User: The target is the phage major tail protein, TP901-1 family, from Bacillota: MSVIQGKRIVYLYRLLDEAKTNDATAIAFTTENSTSISSDSDTVSTKSGSIRVPKDPETEIKATAIFSSENDEIAKKIKSAVMNGEMLEIWEANLDAPGDDTNEGKFAATYYHGYGTSYELTSNSEDHAEVALEFAIDGKGVDGYATISDEQQAIADLVFKDTKKDTSGE

The starting nanobody is: EVQLVESGGGLVQAGGSLRLSCAASGSTFNILNMGWYRQAPGKQRVVVASILLSGSTYYSNSVKGRFTISRDNAKNTVYLQMNSLKPEDTAVYYCWLLESFDADYWGQGTQVTVSS

Structure prediction before any mutation:
Amino acid sequence: MSVIQGKRIVYLYRLLDEAKTNDATAIAFTTENSTSISSDSDTVSTKSGSIRVPKDPETEIKATAIFSSENDEIAKKIKSAVMNGEMLEIWEANLDAPGDDTNEGKFAATYYHGYGTSYELTSNSEDHAEVALEFAIDGKGVDGYATISDEQQAIADLVFKDTKKDTSGE
Amino acid sequence: EVQLVESGGGLVQAGGSLRLSCAASGSTFNILNMGWYRQAPGKQRVVVASILLSGSTYYSNSVKGRFTISRDNAKNTVYLQMNSLKPEDTAVYYCWLLESFDADYWGQGTQVTVSS
């Protein structure tokens, strides 16, 4: 049985307007990502009775991260994109799904265009601020294969370590 | 390697129209997105329009309703129909292609000048 670890699904973000000057980046210290694809159906009356017909699917992406100096820049860009209706590119890549043949050295991925729909910064008195982000995807994603650089993987693999609290004390 | 060749730029009077074309040549694989950016003197290069392999389009607010992007996947060619041109549309227009999720290719640019 093969289980895909959560950290092996990497999300990379870039403002479409910045494609000349920037590569896509992960959000450091991400604690949760989700891609939700949902479809509903309409009930249509016919001579034989009612039937259900599917609607076009809607895709939503969410990310939650511990807010830090390592993700402040990308978080601010996404906040601005939410406020100004700017388009984002989002890559969802599976590091456990390497390509073969013409896709050797790449990973199975889905590319999306999306709008940021929510930016929520939550501060609590106990530990750390969190940023929660939501994106509405325009149309359908495009499946393919992506190269994920060592730098992009390193950012995606960052694990927050609280220096005030010894998490290794077992 | 991918090469992009733009054509269709030039000088046009305000209210006029131009059609830009950009043909991709070389070894193209998984062309996910194609688009047009522009750069006015002293400004940053910014997106004008893009079109996904799926056919979904994006337009910047400054061109929405006036410009139309399209692509011909059999020819690996993207087009920008520019109508109702304004002097503020004056810029170098660059073709852009995203291949294999991580490979951005850019054309050499074509000048569009809109006289008042």
């Amino acid at each position: 049985m093969s289980v895909i670890q959560g950290k092996r699904i990497v999300y990379l973000y870039r403002l479409l307007d910045e494609a000349k000057t920037n590569d896509a980046t992960a959000i450091a210290f991400t604690t949760e990502n989700s891609t939700s694809i949902s479809s509903d159906s309409d009930t249509v009356s016919t001579k034989s009775g009612s039937i259900r017909v599917p609607k076009d699917p809607e895709t939503e992406i969410k990310a939650t991260a511990i807010f830090s100096s390592e993700n402040d820049e990308i978080a601010k860009k996404i906040k601005s994109a939410v406020m100004n209706g700017e388009m984002l590119e989002i890559w969802e890549a599976n590091l456990d799904a390497p390509g073969d043949d013409t896709n050797e050295g790449k990973f199975a991925a889905t590319y999306y265009h999306g709008y940021g729909t929510s930016y929520e910064l939550t501060s609590n008195s106990e530990d750390h601020a969190e940023v929660a982000l939501e994106f509405a995807i325009d149309g359908k994603g495009v499946d393919g294969y992506a190269t994920i650089s060592d730098e992009q993987q390193a950012i995606a693999d960052l694990v927050f370590k609280d220096t005030k609290k010894d998490t290794s004390g077992e | 390697e991918v090469q992009l060749v733009e054509s269709g730029g030039g000088l046009v009077q305000a209210g006029g129209s131009l059609r830009l074309s950009c043909a991709a040549s070389g070894s193209t694989f998984n062309i996910l997105n194609m688009g047009w950016y522009r750069q006015a003197p002293g400004k940053q290069r910014v997106v004008v329009a893009s079109i996904l392999l799926s056919g979904s389009t994006y337009y910047s607010n400054s061109v929405k309703g006036r410009f139309t992007i399209s692509r011909d996947n059999a020819k690996n060619t993207v087009y920008l129909q520019m109508n109702s041109l304004k002097p503020e549309d004056t810029a170098v227009y660059y073709c852009w292609l995203l291949e294999s999720f991580d490979a951005d290719y850019w054309g050499q640019g074509t000048q569009v000048t809109v006289s008042s």

Advisor: Every structure and binding effect described here is predicted by computation, not measured.

User: What does Thr57→Asn/Tyr58→Trp do in the binder's CDR2?

Advisor: It scores about level with the parent, the best design so far, and is not kept. Trp58 retains tyrosine's contacts with target Leu16 and Met87 and adds a hydrogen bond to Tyr115, without evident benefit. Position 57 only grazes target Asp138 either way.

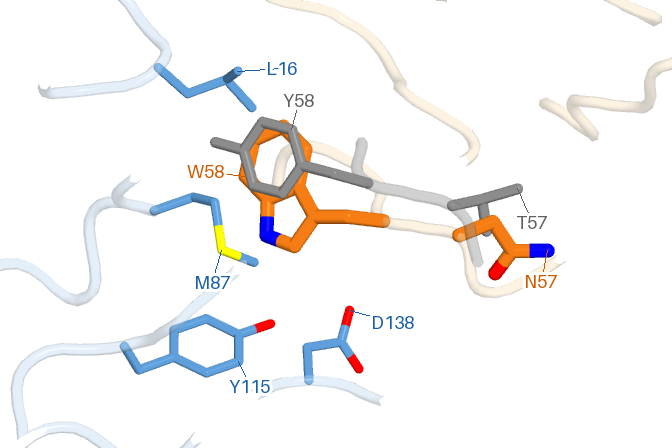
Thr57→Asn/Tyr58→Trp, with old side chains gray, new ones orange, and target Leu16, Met87, Tyr115 and Asp138 blue. Only one of the repeated predictions is pictured each time, with dashes for its possible hydrogen bonds; a bond that most other predictions lack is treated as absent in the text.

User: And Leu98→Ser/Phe101→Ile in CDR3?

Advisor: That scores far below the parent. Leu98 rests on target Tyr111, while Phe101 lies against Trp91, Tyr111 and Tyr145. The variant has no reliable pose; shrinking both side chains may remove too much nonpolar packing.

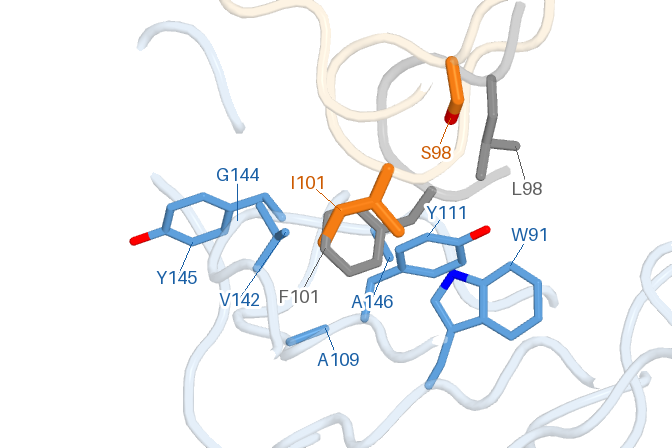
Leu98→Ser/Phe101→Ile near target Trp91, Tyr111 and Tyr145.

User: What about Leu52→Asn/Asp104→Trp, spanning CDR2 and CDR3?

Advisor: The pair falls far below the parent, with no dependable placement. Leu52 meets target Tyr111 and His113, and Asp104 forms a salt bridge with target Arg14. Added polarity at the first site or lost charge at the second could be responsible.

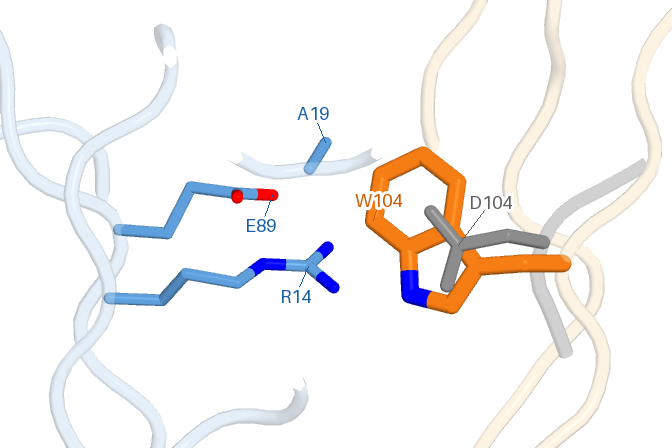
Asp104→Trp overlaid on the parent's pose, near target Arg14, Ala19 and Glu89.

User: How does Ser100→Lys fare in CDR3?

Advisor: It scores below the parent. Serine sits at the fringe of target Lys106 and Tyr145, so lysine may bring charge repulsion or crowding, though its pose is uncertain.

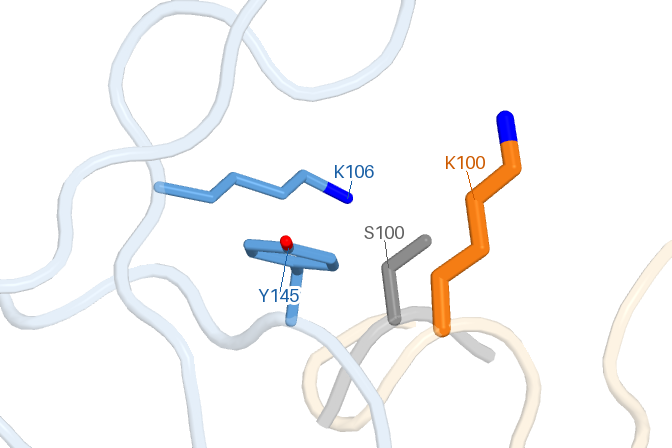
Ser100→Lys beside target Lys106 and Tyr145.

User: What happens with Asn33→Phe/Ser54→Ala/Asp104→Asn, one in each CDR?

Advisor: This round ends far below the parent and yields no trustworthy pose. Phenylalanine cannot make Asn33's hydrogen bonds to target Tyr111 and His113, nor can Asn104 keep the salt bridge. Ser54 has little contact to lose, but the effects cannot be separated.

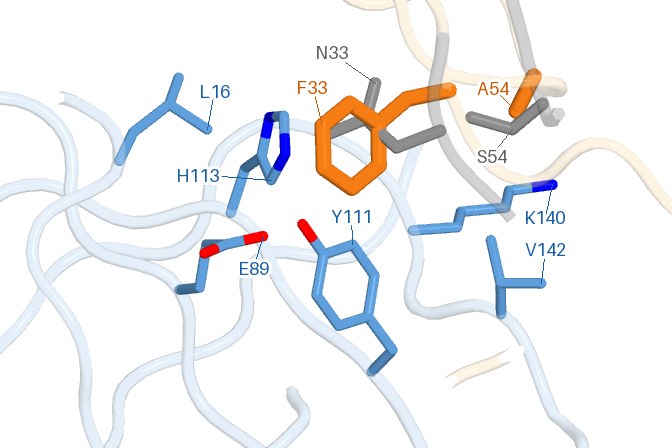
Asn33→Phe/Ser54→Ala near target Tyr111, His113, Lys140 and Val142.

User: And Leu98→Met alone?

Advisor: It comes in below the parent. Flexible methionine may replace leucine poorly against target Tyr111 in this version of CDR3, but there is no firm pose to check.

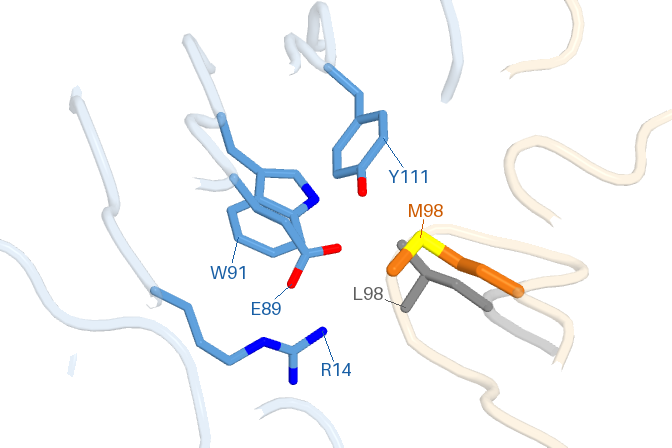
Leu98→Met among target Arg14, Glu89, Trp91 and Tyr111.

User: What does Leu52→Val/Asp102→Thr give?

Advisor: A score far below the parent's. Valine shortens the side chain facing target Tyr111 and His113, while threonine alters the CDR3 residue that hydrogen-bonds to target Thr147. The variant cannot be placed reliably, and either substitution could be responsible.

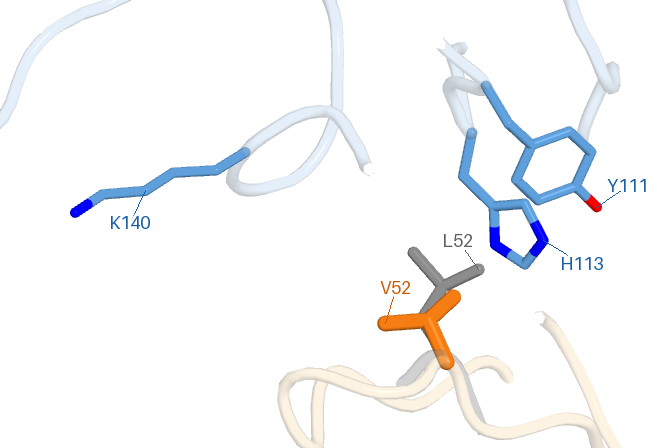
Leu52→Val overlaid on the parent's pose, near target Tyr111, His113 and Lys140.

User: How about Ser56→Leu/Tyr58→Phe/Asp104→Asn?

Advisor: It scores below the parent, with its pose unresolved. Ser56 in CDR2 only skims target Asp138 and Gly139, and Phe58 keeps a ring suited to target Leu16 and Met87. Losing Asp104's charge is a plausible cause, though not isolated here.

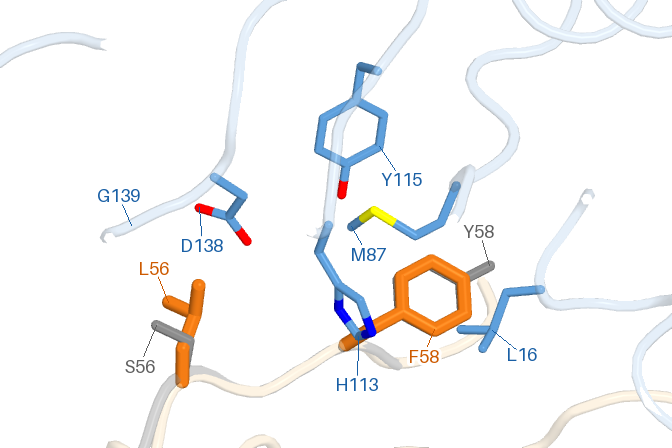
Ser56→Leu/Tyr58→Phe overlaid on the parent's pose, near target Leu16, Met87, Asp138 and Gly139.

User: And Thr57→Ile/Asp102→Asn?

Advisor: This scores above the parent and replaces it. Asn102 stays against target Thr147, now hydrogen-bonding to its backbone, while Ile57, like threonine, hardly reaches target Asp138. An amide can donate hydrogen bonds as well as accept them, which may help, but the gain belongs to the pair.

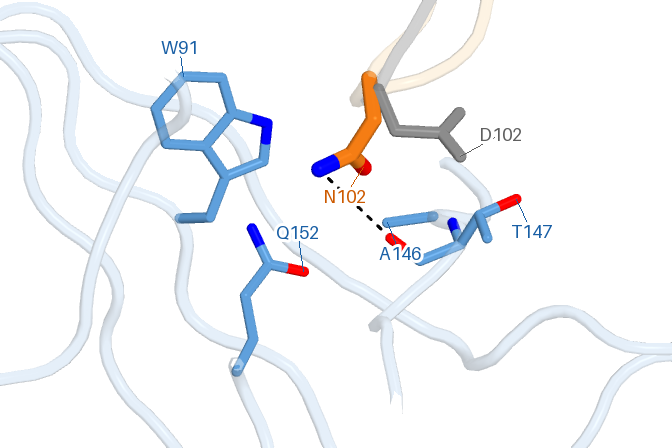
Asp102→Asn near target Trp91, Ala146, Thr147 and Gln152.

User: What does Phe101→Pro do?

Advisor: It scores far above the parent and is carried forward. Phenylalanine lay across target Trp91, Ala109 to Tyr111, and Asp143 to Ala146. Proline instead nestles against target Leu12, Trp91 and Ile148, and its backbone hydrogen-bonds to Gln152 and the backbone of Ala24. Its rigid ring probably favors a loop shape that reaches this nonpolar patch, outweighing hydrogen bonds lost at binder Ser100 and Asn102.

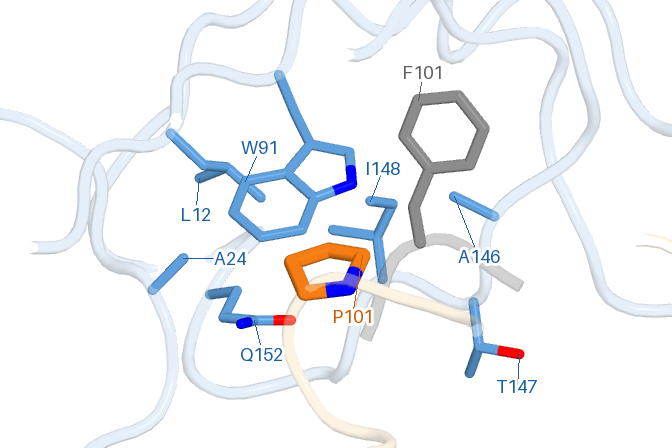
Phe101→Pro, with the old binder overlaid on the new pose, near target Leu12, Ala24, Trp91 and Ile148.

User: What about Tyr58→Lys/Leu98→Gly?

Advisor: The result is far below the parent. Tyr58 covered target Leu16 and Met87, and Leu98 met target Trp91 and Tyr111; neither replacement holds a lasting contact. The binder shifts, and its framework Tyr37 loses a hydrogen bond to target Leu16. Charged lysine and tiny glycine seem poor substitutes for that packing.

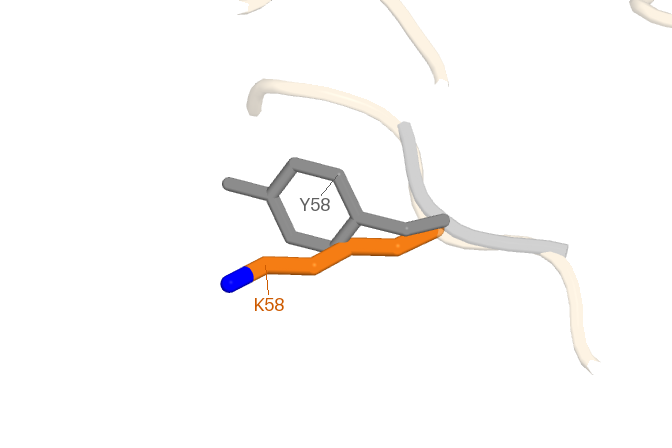
Tyr58→Lys, with the old binder overlaid on the new pose and no target residue near enough to draw.

User: And Ser50→Thr/Ser56→Asn in CDR2?

Advisor: Together they score far below the parent, without a credible pose. Ser50 only brushes target Leu16 and His113, and Ser56 target Gly139 and Lys140. Such faint contacts do not explain the drop.

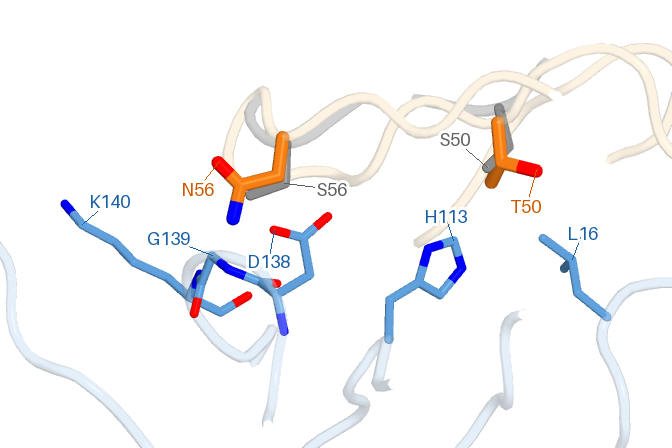
Ser50→Thr/Ser56→Asn overlaid on the parent's pose, near target Leu16, His113, Gly139 and Lys140.

User: How does Leu32→Ile/Ser50→Glu/Ser100→Thr fare?

Advisor: It lands far below the parent and cannot be confidently placed. Leu32 in CDR1 leans on target Tyr111, and Ser100 hydrogen-bonds to the backbone of target Thr147. Branching near the backbone could disturb either. This round and the previous one both enlarge Ser50, hinting at limited room there.

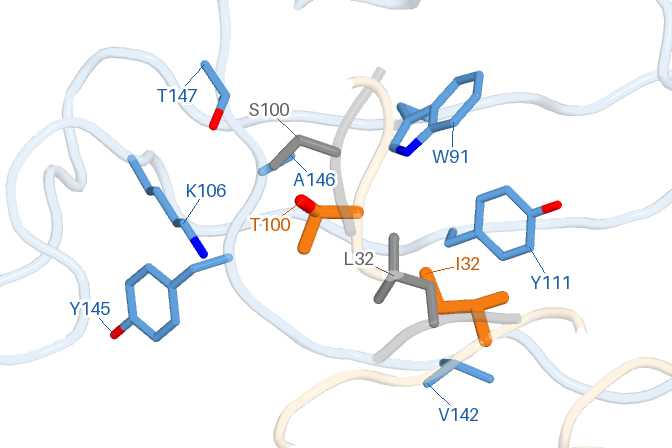
Leu32→Ile/Ser100→Thr near target Tyr111, Ala146 and Thr147.

User: What happens with Ser56→Tyr/Asn102→Asp?

Advisor: The score is essentially unchanged, so the parent stays. Tyr56 gains packing and a hydrogen bond at target Asp138. Asp102 trades a hydrogen bond with target Gln152 for ones with Thr147 and Ser149, while binder Pro101 loses target Ile148. Gains and losses may cancel.

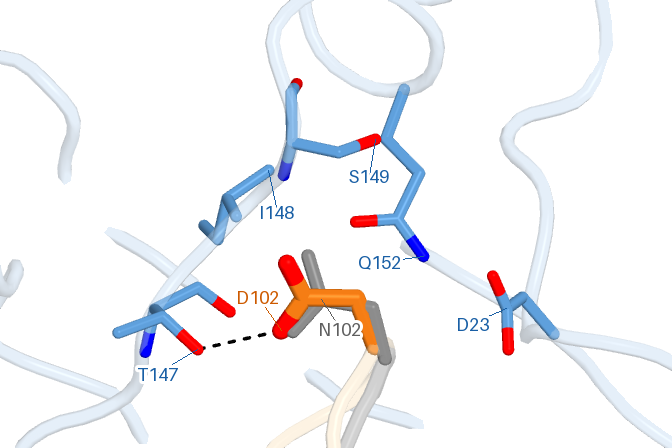
Asn102→Asp near target Asp23, Thr147, Ser149 and Gln152.

User: And Phe29→Ser/Leu52→Val/Leu98→Met?

Advisor: It scores above the parent, and all three are kept. Position 29 in CDR1 has no stable target contact before or after. Val52 keeps target Tyr111 and His113 but loses Val142, and Met98 keeps target Trp91 and Tyr111. Elsewhere, binder Ser56 gains contact with target His113 as binder Asn33 loses its hydrogen bond there. These contacts do not clearly explain the gain. Val52 and Met98 each appeared in lower-scoring rounds, so context, perhaps Pro101 or Ser29, seems to matter.

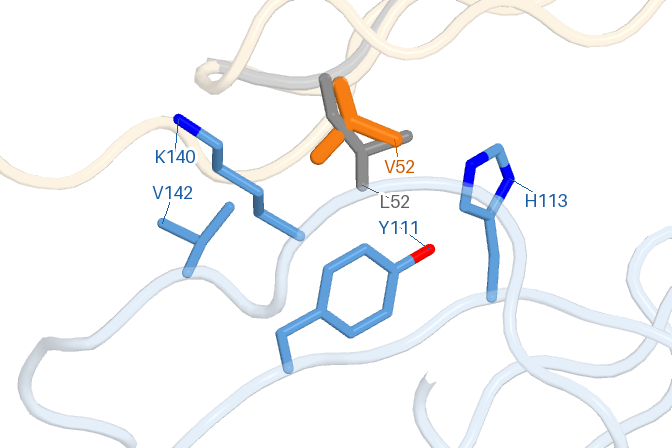
Leu52→Val beside target Tyr111, His113, Lys140 and Val142.

User: What does Asp104→Ile do alone?

Advisor: It drops far below the parent. Isoleucine forfeits the salt bridge to target Arg14, and binder Pro101 loses its contacts with target Ile148 and Gln152. The negative charge appears valuable despite target Asp23 nearby, consistent with every earlier round that replaced Asp104.

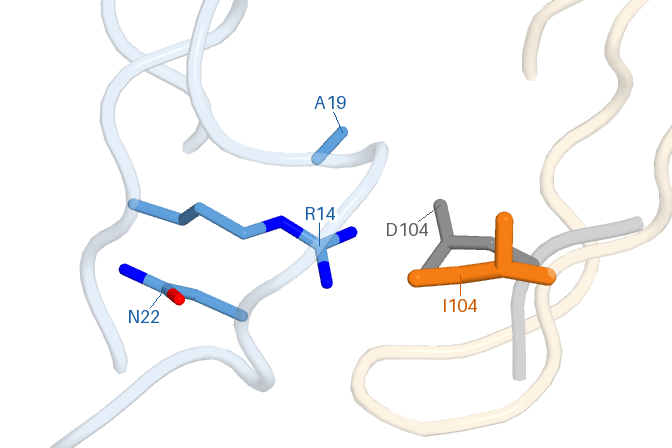
Asp104→Ile near target Arg14, Ala19 and Asn22.

User: How about Ser56→Thr/Pro101→Phe?

Advisor: That pair scores far below the parent. Position 56 moves from target His113 to Asp138. Phe101 returns to its former surface, giving up target Leu12, Ala24, Ile148 and Gln152. Given proline's earlier gain on its own, the reversal is the likely cause, even though phenylalanine touches more residues.

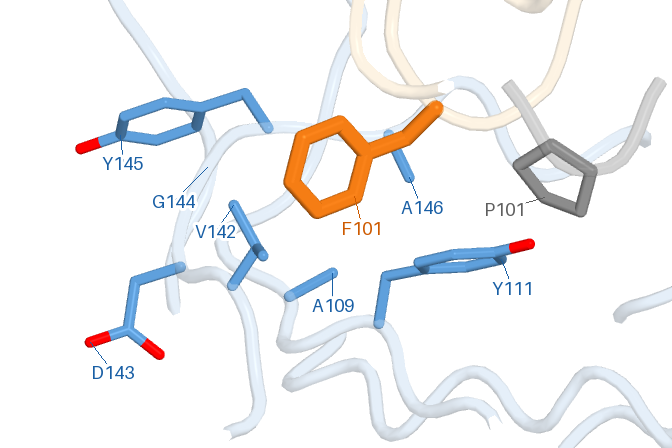
Pro101→Phe, with the old binder overlaid on the new pose, near target Ala109, Tyr111 and Tyr145.

User: And Glu99→Ile in CDR3?

Advisor: It roughly ties with the parent and is not adopted. Glutamate scarcely reaches target Tyr145 and isoleucine makes no consistent contact, so this side chain probably contributes little.

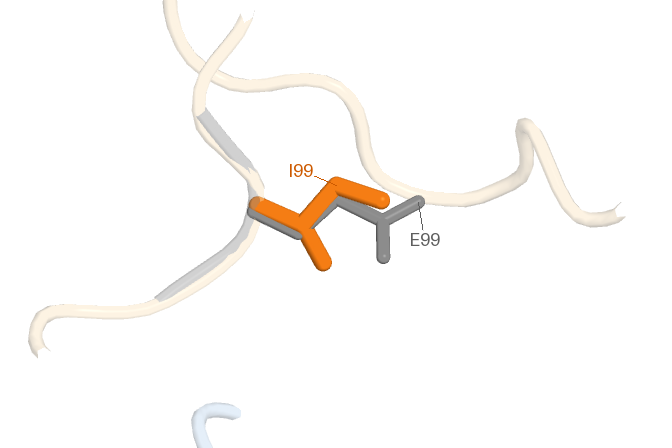
Glu99→Ile, with no target residue close enough to show.

User: Which design is best overall?

Advisor: The one carrying Phe29→Ser/Leu52→Val/Thr57→Ile/Leu98→Met/Phe101→Pro/Asp102→Asn, which scores far above the start and has a confidently predicted interface.

Its sequence is: EVQLVESGGGLVQAGGSLRLSCAASGSTSNILNMGWYRQAPGKQRVVVASIVLSGSIYYSNSVKGRFTISRDNAKNTVYLQMNSLKPEDTAVYYCWLMESPNADYWGQGTQVTVSS

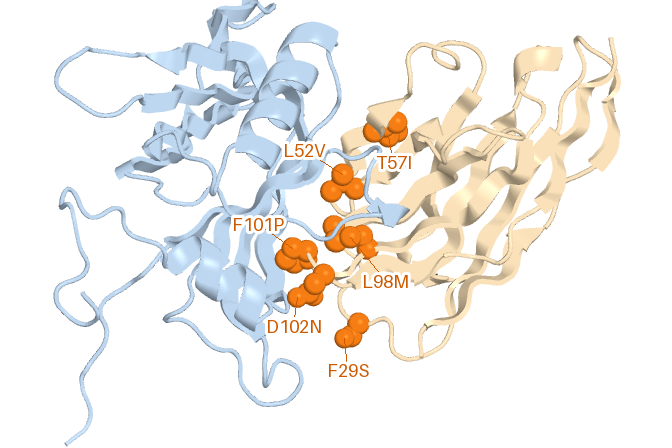
The final complex, with the target pale blue, the binder pale orange and side chains that differ from the start as orange spheres.

User: What does this target want from a binder?

Advisor: The predictions most clearly favor two CDR3 residues: proline at 101, against target Leu12, Trp91 and Ile148, and aspartate at 104, paired with target Arg14. They also favor a small serine at 100 and a hydrogen-bonding asparagine or aspartate at 102, both beside target Thr147.

With less direct evidence, they favor nonpolar side chains at binder 32, 52 and 98, plus Asn33, around target Tyr111, and an aromatic at 58 over target Leu16 and Met87. Binder Tyr37, Val47, Trp96 and Trp106 cover the target stretch from Leu16 to Lys20, though no round varies them.

The changes to avoid are removing Asp104's charge, restoring Phe101 and putting lysine at 100, and probably also enlarging Ser50 or shrinking position 98 to serine or glycine. Extra hydrogen bonds from 56 or 58 bring no predicted binding gain in the combinations tried.